Substitutions in a minibinder against ribonuclease P protein component

The target was the ribonuclease P protein component from Planctomycetota.

Target sequence: MSMNQMSMAEGVVEIAEPVKRLTLPKNRRLVSNRQFKAVLDRRRRAGDALLTLWVAENRCGHARLGVSVGKSCGNAVVRNRLKRLMREAFRLSQEQVPAGYDYVLMISAGMARKLKHPKHGPETVRSLTRQKVQTSLLALARTCFETDSAGRSRPQSNGPQHGSAQ

Starting minibinder sequence: MTLAEYKQRRKDYEDFAQDKENDMRDELADAIRNGASEGDLQDIIDLYKTILEPIQEMMAELKAKFEAQ

This is the structural model for those sequences.
């Protein structure tokens, strides 16, 4: 790390204006079973091959995220990686989703099957990226909220259909 | 969707529901070993009931969609 660390100003000390930091501190996380239940009870959900997303209005004025990864998805290392991917995807998506809502992310039933495969599960875990999770999250959020803009009281949750979400 | 796709998706939901029941049993057992209150145990039960009910609804929706095609 000699002089290259210090003399490479363009590579080491790029003093650009700080990018506005998107954070997901612990007070913006759903942690109690009652908080999770409140979101799920709203029955506003959308799902794809990777995730199921649930949304509910909140009264705190900023977005909160809960992630639910059951023991059947793998050991603690796998579960923690999945939770990190979901939290990172949400953290980077905060300006693209409504702020007055609580969000719950779960692994879809089909993905849970793939993660449990004794020989292919590890490769399935390795193939998941924050970008894939973020793409799914944003699409599911659009589905959840498009039904409200059409004046319906809750989204229809029939899974992906040809043509559109309602 | 094909019959094979329907059967696989139905089985995925059935297995997922069983996984959630197993997760609940494990979580309750851990909570009991750790001295959890009756209220804490009831919160676990209530959450898992709330998780399981939508899975049954999703299975019913899947079946109706397959039968209407």
């Amino acid at each position: 790390m000699s002089m290259n660390q210090m003399s490479m100003a363009e590579g080491v000390v790029e003093i650009a204006e700080p990018v506005k930091r998107l954070t997901l501190p612990k007070n913006r996380r759903l942690v109690s079973n009652r908080q999770f239940k409140a979101v799920l009870d709203r029955r506003r959900r959308a799902g794809d091959a990777l995730l199921t997303l649930w949304v509910a209005e909140n009264r705190c004025g900023h977005a909160r995220l809960g992630v639910s990864v059951g023991k059947s998805c793998g050991n603690a290392v796998v579960r923690n990686r999945l939770k990190r991917l979901m939290r990172e995807a949400f953290r980077l998506s905060q300006e693209q989703v409504p702020a007055g809502y609580d969000y719950v992310l779960m692994i879809s039933a089909g993905m849970a099957r793939k993660l449990k495969h004794p020989k292919h599960g590890p490769e399935t875990v390795r193939s998941l990226t924050r970008q894939k999770v973020q793409t799914s999250l944003l699409a599911l959020a659009r589905t959840c909220f498009e039904t409200d803009s059409a004046g319906r009281s809750r989204p229809q949750s029939n899974g992906p259909q040809h043509g559109s979400a309602q | 969707m094909t019959l094979a796709e329907y059967k696989q998706r139905r089985k995925d939901y059935e297995d997922f529901a069983q996984d959630k029941e197993n997760d609940m049993r494990d979580e309750l057992a851990d909570a009991i070993r750790n001295g959890a209150s009756e209220g804490d145990l009831q919160d676990i039960i209530d959450l898992y009931k709330t998780i399981l009910e939508p899975i049954q609804e999703m299975m019913a929706e899947l079946k109706a969609k397959f039968e209407a095609q």

All structures and binding outcomes here were computed, and none was measured.

Candidate 1. Changing Gln8 to Asn in the binder's first helix made predicted binding much weaker than for the starting design. Gln8 had rested against the target's Arg113, whereas the variant could not be placed reliably on the target. Asparagine keeps the amide but is shorter and less suited to a helix. That may have mattered, though the contacts alone did not explain so large a loss. Gln8 was kept.

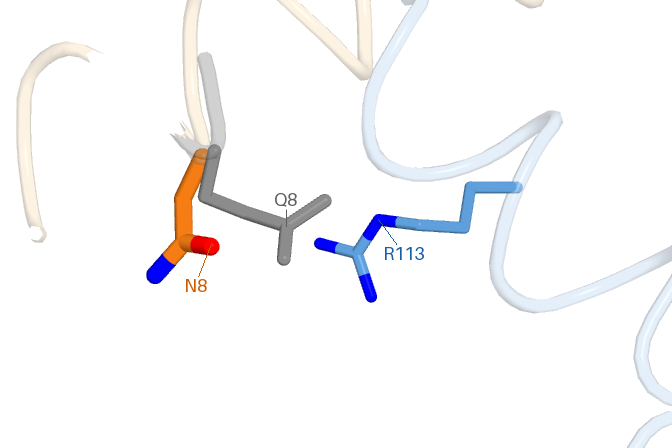
Gln8 to Asn near the target's Arg113, with the variant overlaid on the earlier pose, the old side chain in gray, the new one in orange and the target in blue. Each close-up shows one of several predicted models, with close polar atoms joined by dashes; the text follows the consensus of the predictions, so the two can differ.

Candidate 2. Phe16 to Trp, also in the first helix, was predicted to strengthen binding. The phenylalanine had packed against the target's Ala109 and Ala112. Tryptophan kept Ala109 and exchanged Ala112 for Met106, on a target strand, which suggested that the larger ring covered this nonpolar patch more effectively. This became the best design so far.

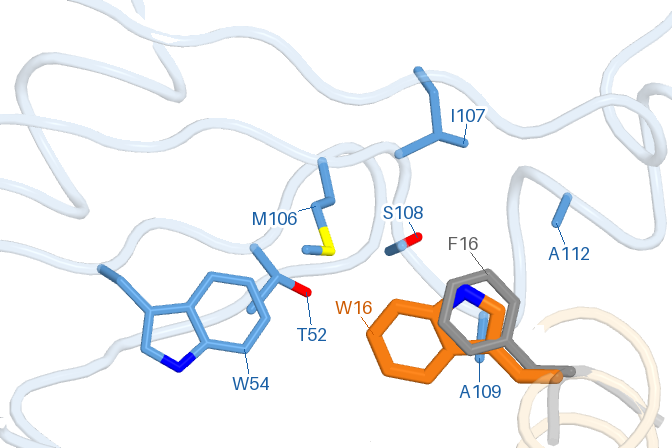
Phe16 to Trp among target residues including Trp54, Met106, Ala109 and Ala112.

Candidate 3. Lys63 to Arg, late in the binder's second helix, was predicted to be neutral. Neither side chain made lasting contact with the target, so exchanging one positive residue for another had little to act on. The substitution was not carried forward.

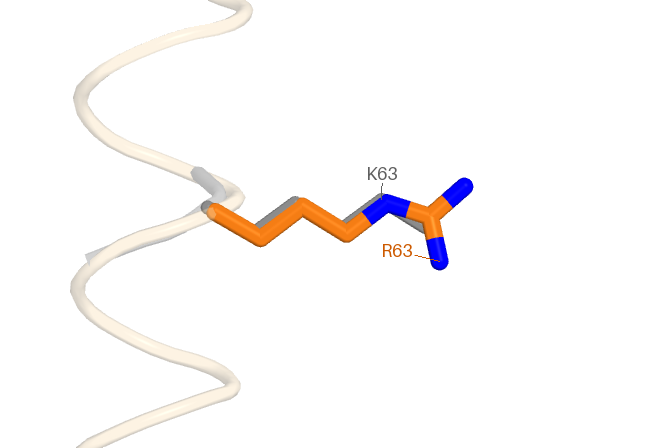
Lys63 to Arg, with no target residue near enough to be shown.

Candidate 4. Tyr13 to Leu in the first helix and Ile51 to Leu in the second were together predicted to be beneficial. Tyr13 had leaned on the target's Ala109, which Leu13 only grazed. Leu51 retained the isoleucine's contacts with the target's Leu40 and Met106 and also reached Trp54. Leucine branches farther from the backbone, which may have suited this hydrophobic cluster, but neither substitution was tested alone. Both entered the best design so far.

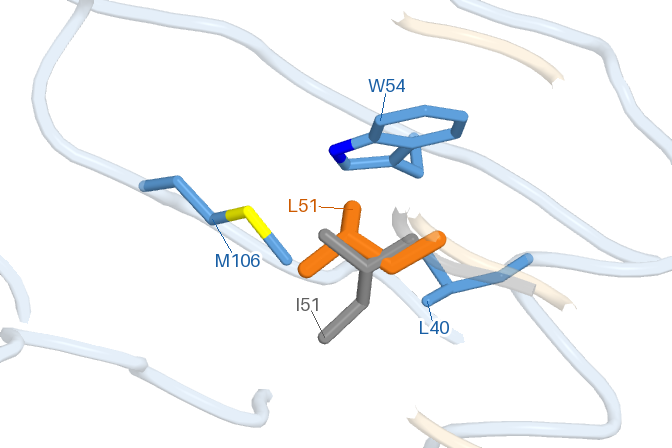
Ile51 to Leu beside the target's Leu40, Trp54 and Met106.

Candidate 5. With Leu47 to Lys in the second helix, predicted binding was far weaker. Leu47 had lain against Asn33, Phe36 and Lys37 on a target helix, and the lysine variant yielded no dependable model of the complex. A charge was probably costly to bury against Phe36, and the nearby Lys37 could have added repulsion. Leucine stayed.

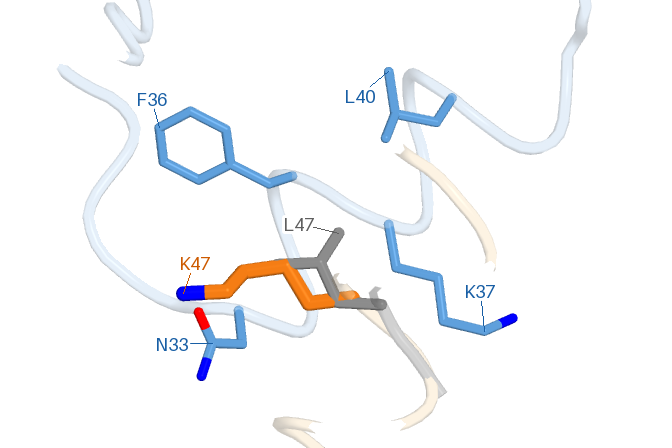
Leu47 to Lys, superimposed on the earlier pose, with the target's Asn33, Phe36, Lys37 and Leu40.

Candidate 6. Asp43 to Glu and Met58 to Ile, both in the second helix, were jointly predicted to weaken binding. Glu43 preserved the salt bridge to the target's Arg34 but no longer packed against it. Ile58 still met the target's Arg45 but lost methionine's contact with Trp54, perhaps through its shorter reach.

The first helix also changed partners. Binder Asp19 lost its hydrogen bond to target Ser72, binder Asp26 lost its salt bridge to target Lys71, and binder Asp23 moved its hydrogen bonding from the Lys71 backbone to Ser72 while settling against target Gly70. The loss could not be assigned to either substitution, and both were dropped.

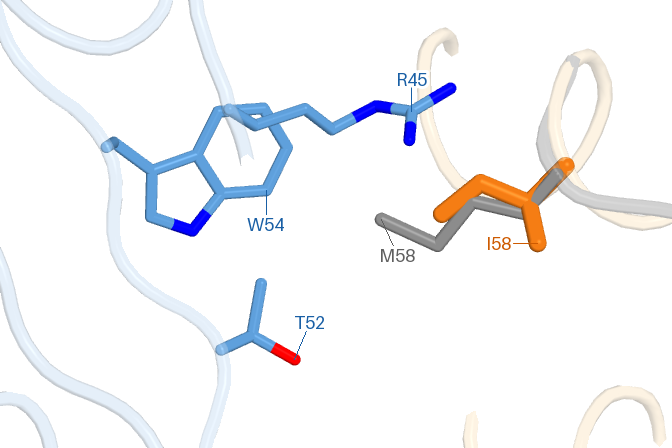
Met58 to Ile next to the target's Arg45, Thr52 and Trp54.

Candidate 7. Glu27 to Gln, in the first helix, left predicted binding essentially unchanged. The glutamate's hydrogen bond to the target's Asn33 gave way to a glancing contact, while binder Glu53 gained packing against target Arg43. Neither that hydrogen bond nor the charge appeared to matter much, and Glu27 remained.

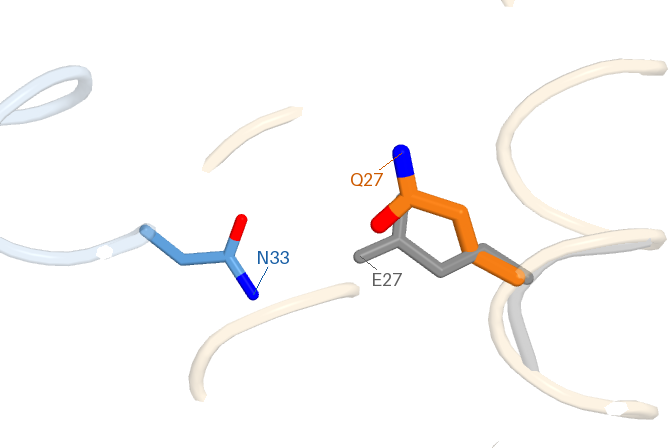
Glu27 to Gln near the target's Asn33.

Candidate 8. Predicted binding was stronger after changing Pro54 to Asn in the second helix. The proline had packed against the target's Arg43 and Trp54. Asparagine stayed against Trp54 and formed hydrogen bonds to it, to the target's Arg45 and to the backbone of its Leu40, although binder Thr50 lost contact with target Lys37. An amide can both donate and accept hydrogen bonds, which probably suited these polar partners, and removing a proline may also have steadied the helix. The best design so far now included Asn54.

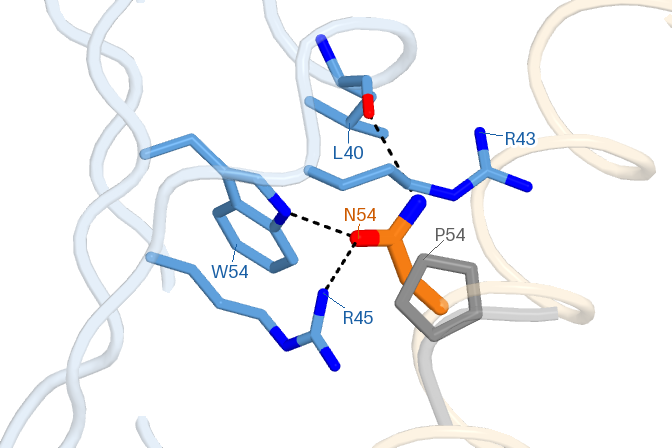
Pro54 to Asn with the target's Leu40, Arg43, Arg45 and Trp54.

Candidate 9. Glu27 to Met was predicted to be harmless but no help. By now the binder's Glu27 only brushed the target's Asn33, and methionine found no consistent partner. There seemed to be little here for a hydrophobic side chain to grip, and it was not adopted.

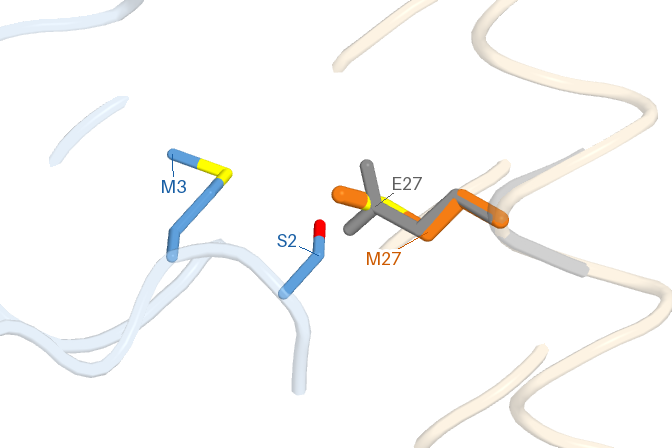
Glu27 to Met near the target's Ser2 and Met3, with the previous binder overlaid on the new pose.

Candidate 10. Asp30 to Leu in the first helix, combined with Leu47 to Glu in the second, was predicted to be strongly deleterious. Asp30 had made only marginal contact with the target's Lys71, while Leu47 had covered its Asn33, Phe36 and Lys37. No trustworthy bound arrangement emerged for the variant. Together with the lysine result, this hinted that position 47 disfavored charge of either sign, although Leu30 could have contributed. Neither substitution was kept.

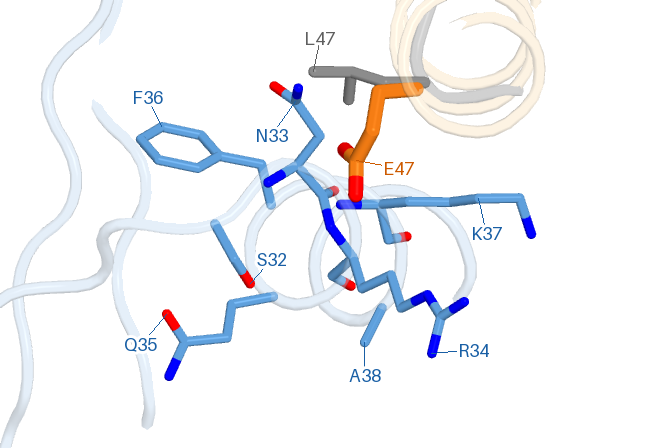
Leu47 to Glu, placed on the earlier pose, beside target residues Ser32 through Ala38.

Candidate 11. Asp43 to Pro had little effect on predicted binding. Proline continued to pack against the target's Arg34 but could not form the aspartate's salt bridge. That charge pair therefore looked dispensable, and the position, early in the second helix, tolerated a restrictive residue. With nothing gained, Asp43 was retained.

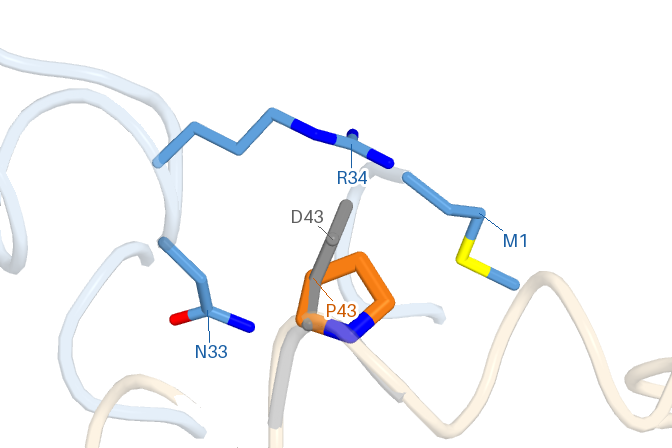
Asp43 to Pro near the target's Met1, Asn33 and Arg34, with the previous binder superimposed on the new pose.

Candidate 12. In the second helix, Glu57 to Gln was predicted to be neutral. Glutamate had packed against the target's Arg43 and formed salt bridges with both it and Arg45. Glutamine hydrogen-bonded to the same arginines, suggesting that an uncharged polar group could serve about as well. The best design so far kept Glu57.

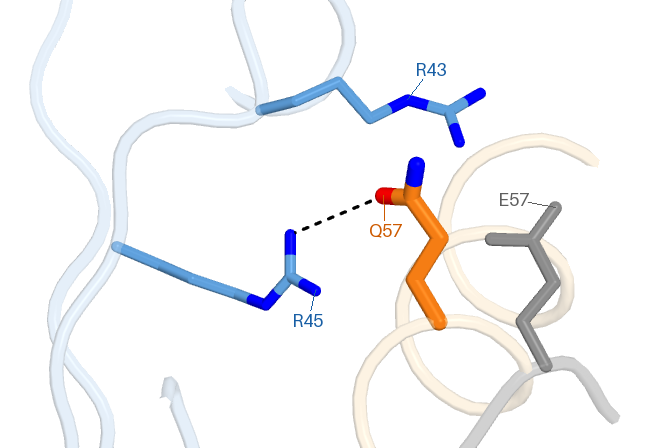
Glu57 to Gln facing the target's Arg43 and Arg45.

Candidate 13. Predicted binding stayed about the same with Leu47 to Tyr. The ring preserved leucine's contacts with the target's Asn33, Phe36 and Lys37 and extended to Leu40, while binder Thr50 regained its contact with Lys37. The site evidently had room for a larger uncharged residue with a broad nonpolar surface. The extra contact brought no clear advantage, so Leu47 stayed.

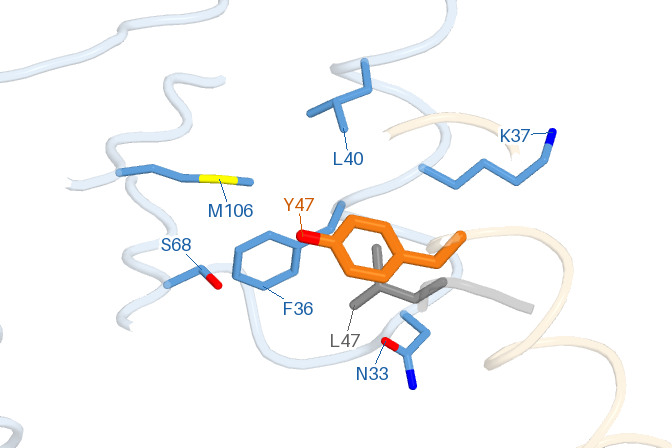
Leu47 to Tyr among target residues including Asn33, Phe36, Lys37 and Leu40.

Candidate 14. Asp12 to Glu, in the first helix, was predicted to be neither helpful nor harmful. The longer acid still lay against the target's Ala109 and Gly110 but lost both packing and the salt bridge with Arg113. Binder Gln8 also parted from Arg113, while binder Trp16 picked up target Thr52. Contact with Arg113 thus seemed nonessential, leaving the result of the first candidate unexplained. Asp12 was kept.

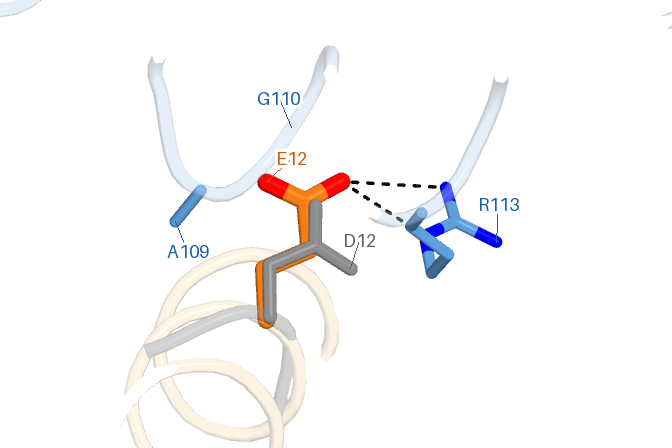
Asp12 to Glu beside the target's Ala109, Gly110 and Arg113.

Candidate 15. Glu27 to Tyr in the first helix and Asp46 to Ala in the second together made no appreciable difference to predicted binding. Tyrosine packed against and hydrogen-bonded to the target's Asn33, which glutamate had only skimmed. Alanine, like the aspartate before it, touched the target's Lys37. Both positions appeared permissive, although opposing effects could have canceled. The pair was set aside.

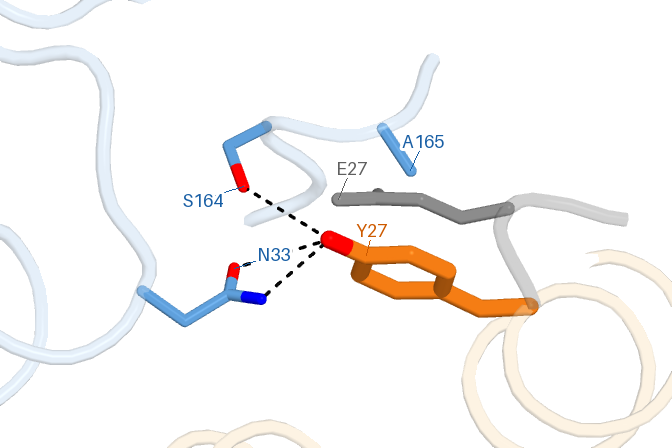
Glu27 to Tyr with the target's Asn33, Ser164 and Ala165.

Candidate 16. Asp43 to Trp was predicted to be neutral. Tryptophan gave up the salt bridge to the target's Arg34 but packed against both that residue and Lys37. Aromatic rings can lie favorably along basic side chains, though proline's similar result suggested that this position simply accepted varied chemistry. Aspartate remained.

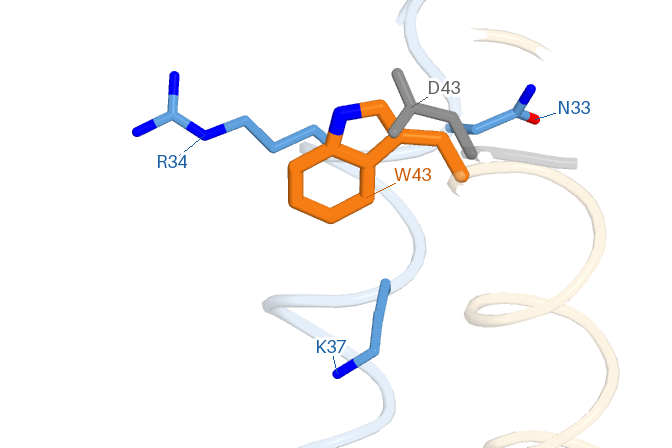
Asp43 to Trp near the target's Asn33, Arg34 and Lys37.

Candidate 17. Changing Glu53 to Val in the second helix hardly altered predicted binding. The salt bridge to Arg43, in a target loop, was replaced by a faint contact. Binder Glu57 was also available to pair with that arginine, which may have made Glu53 redundant. Valine was not taken forward.

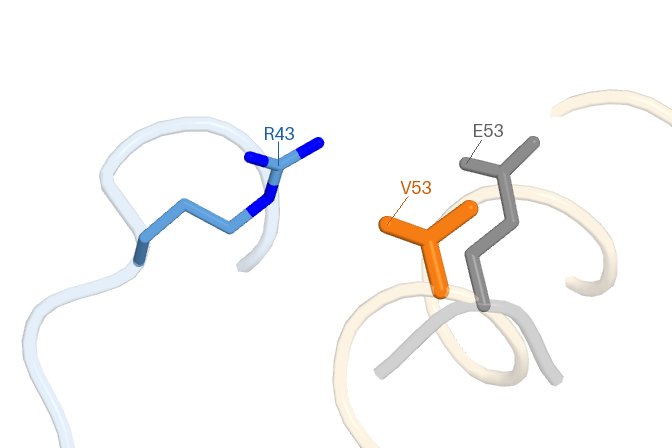
Glu53 to Val beside the target's Arg43.

Candidate 18. Lys20 to Arg in the first helix and Glu57 to Asp in the second were jointly predicted to be neutral. Lys20 had grazed the target's Gly70, and arginine added only light contact with its Lys71 and Ser72. The shorter Asp57 kept the salt bridge to target Arg43 but lost its packing there and its bridge to Arg45. Position 57 again appeared tolerant among polar residues, and neither substitution was adopted.

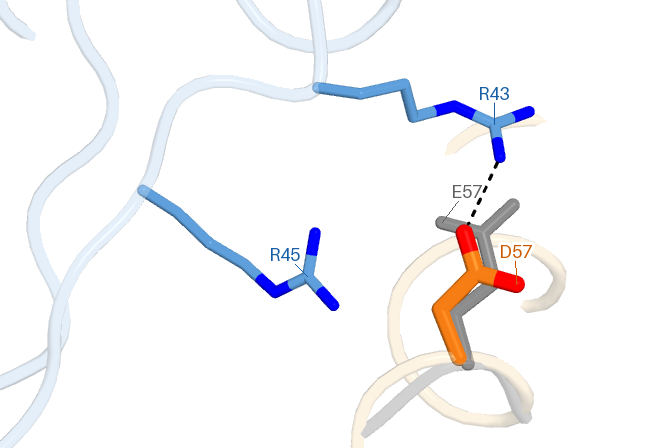
Glu57 to Asp with the target's Arg43 and Arg45, showing the previous binder overlaid on the new pose.

The best design overall was candidate 8, carrying Tyr13 to Leu, Phe16 to Trp, Ile51 to Leu and Pro54 to Asn. Its interface was modelled with confidence, and its predicted binding was much stronger than that of the starting design.

Final minibinder sequence: MTLAEYKQRRKDLEDWAQDKENDMRDELADAIRNGASEGDLQDIIDLYKTLLENIQEMMAELKAKFEAQ

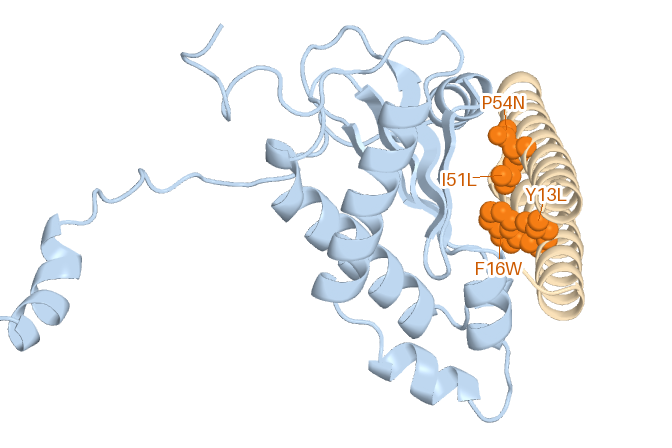
The whole final complex, with the target in pale blue, the binder in pale orange and the side chains that differ from the start as orange spheres.

For this target, the predictions favored nonpolar packing supported by well-placed hydrogen bonds. Binder position 16 did better with tryptophan, against the target's Met106 and Ala109. Leucine at binder position 51, introduced alongside Leu13, met the target's Leu40, Trp54 and Met106. Position 47 suited leucine or tyrosine over the target's Phe36, and position 54 favored asparagine over proline, bonding to the target's Arg45, Trp54 and Leu40 backbone.

Around these, the binder's Asp12, Asp19, Asp26, Asp43, Glu53, Glu57 and Glu61 paired with the target's arginines and lysines. The salt bridges from positions 12, 43, 53 and 57 could each be lost at little predicted cost, while the other acids were never substituted. Varying positions 27 and 63 offered no gain.

The predictions argued against lysine at binder position 47 and against shortening Gln8 to Asn. They also disfavored Glu47 with Leu30, and Ile58 with Glu43, though those substitutions were assessed only as pairs.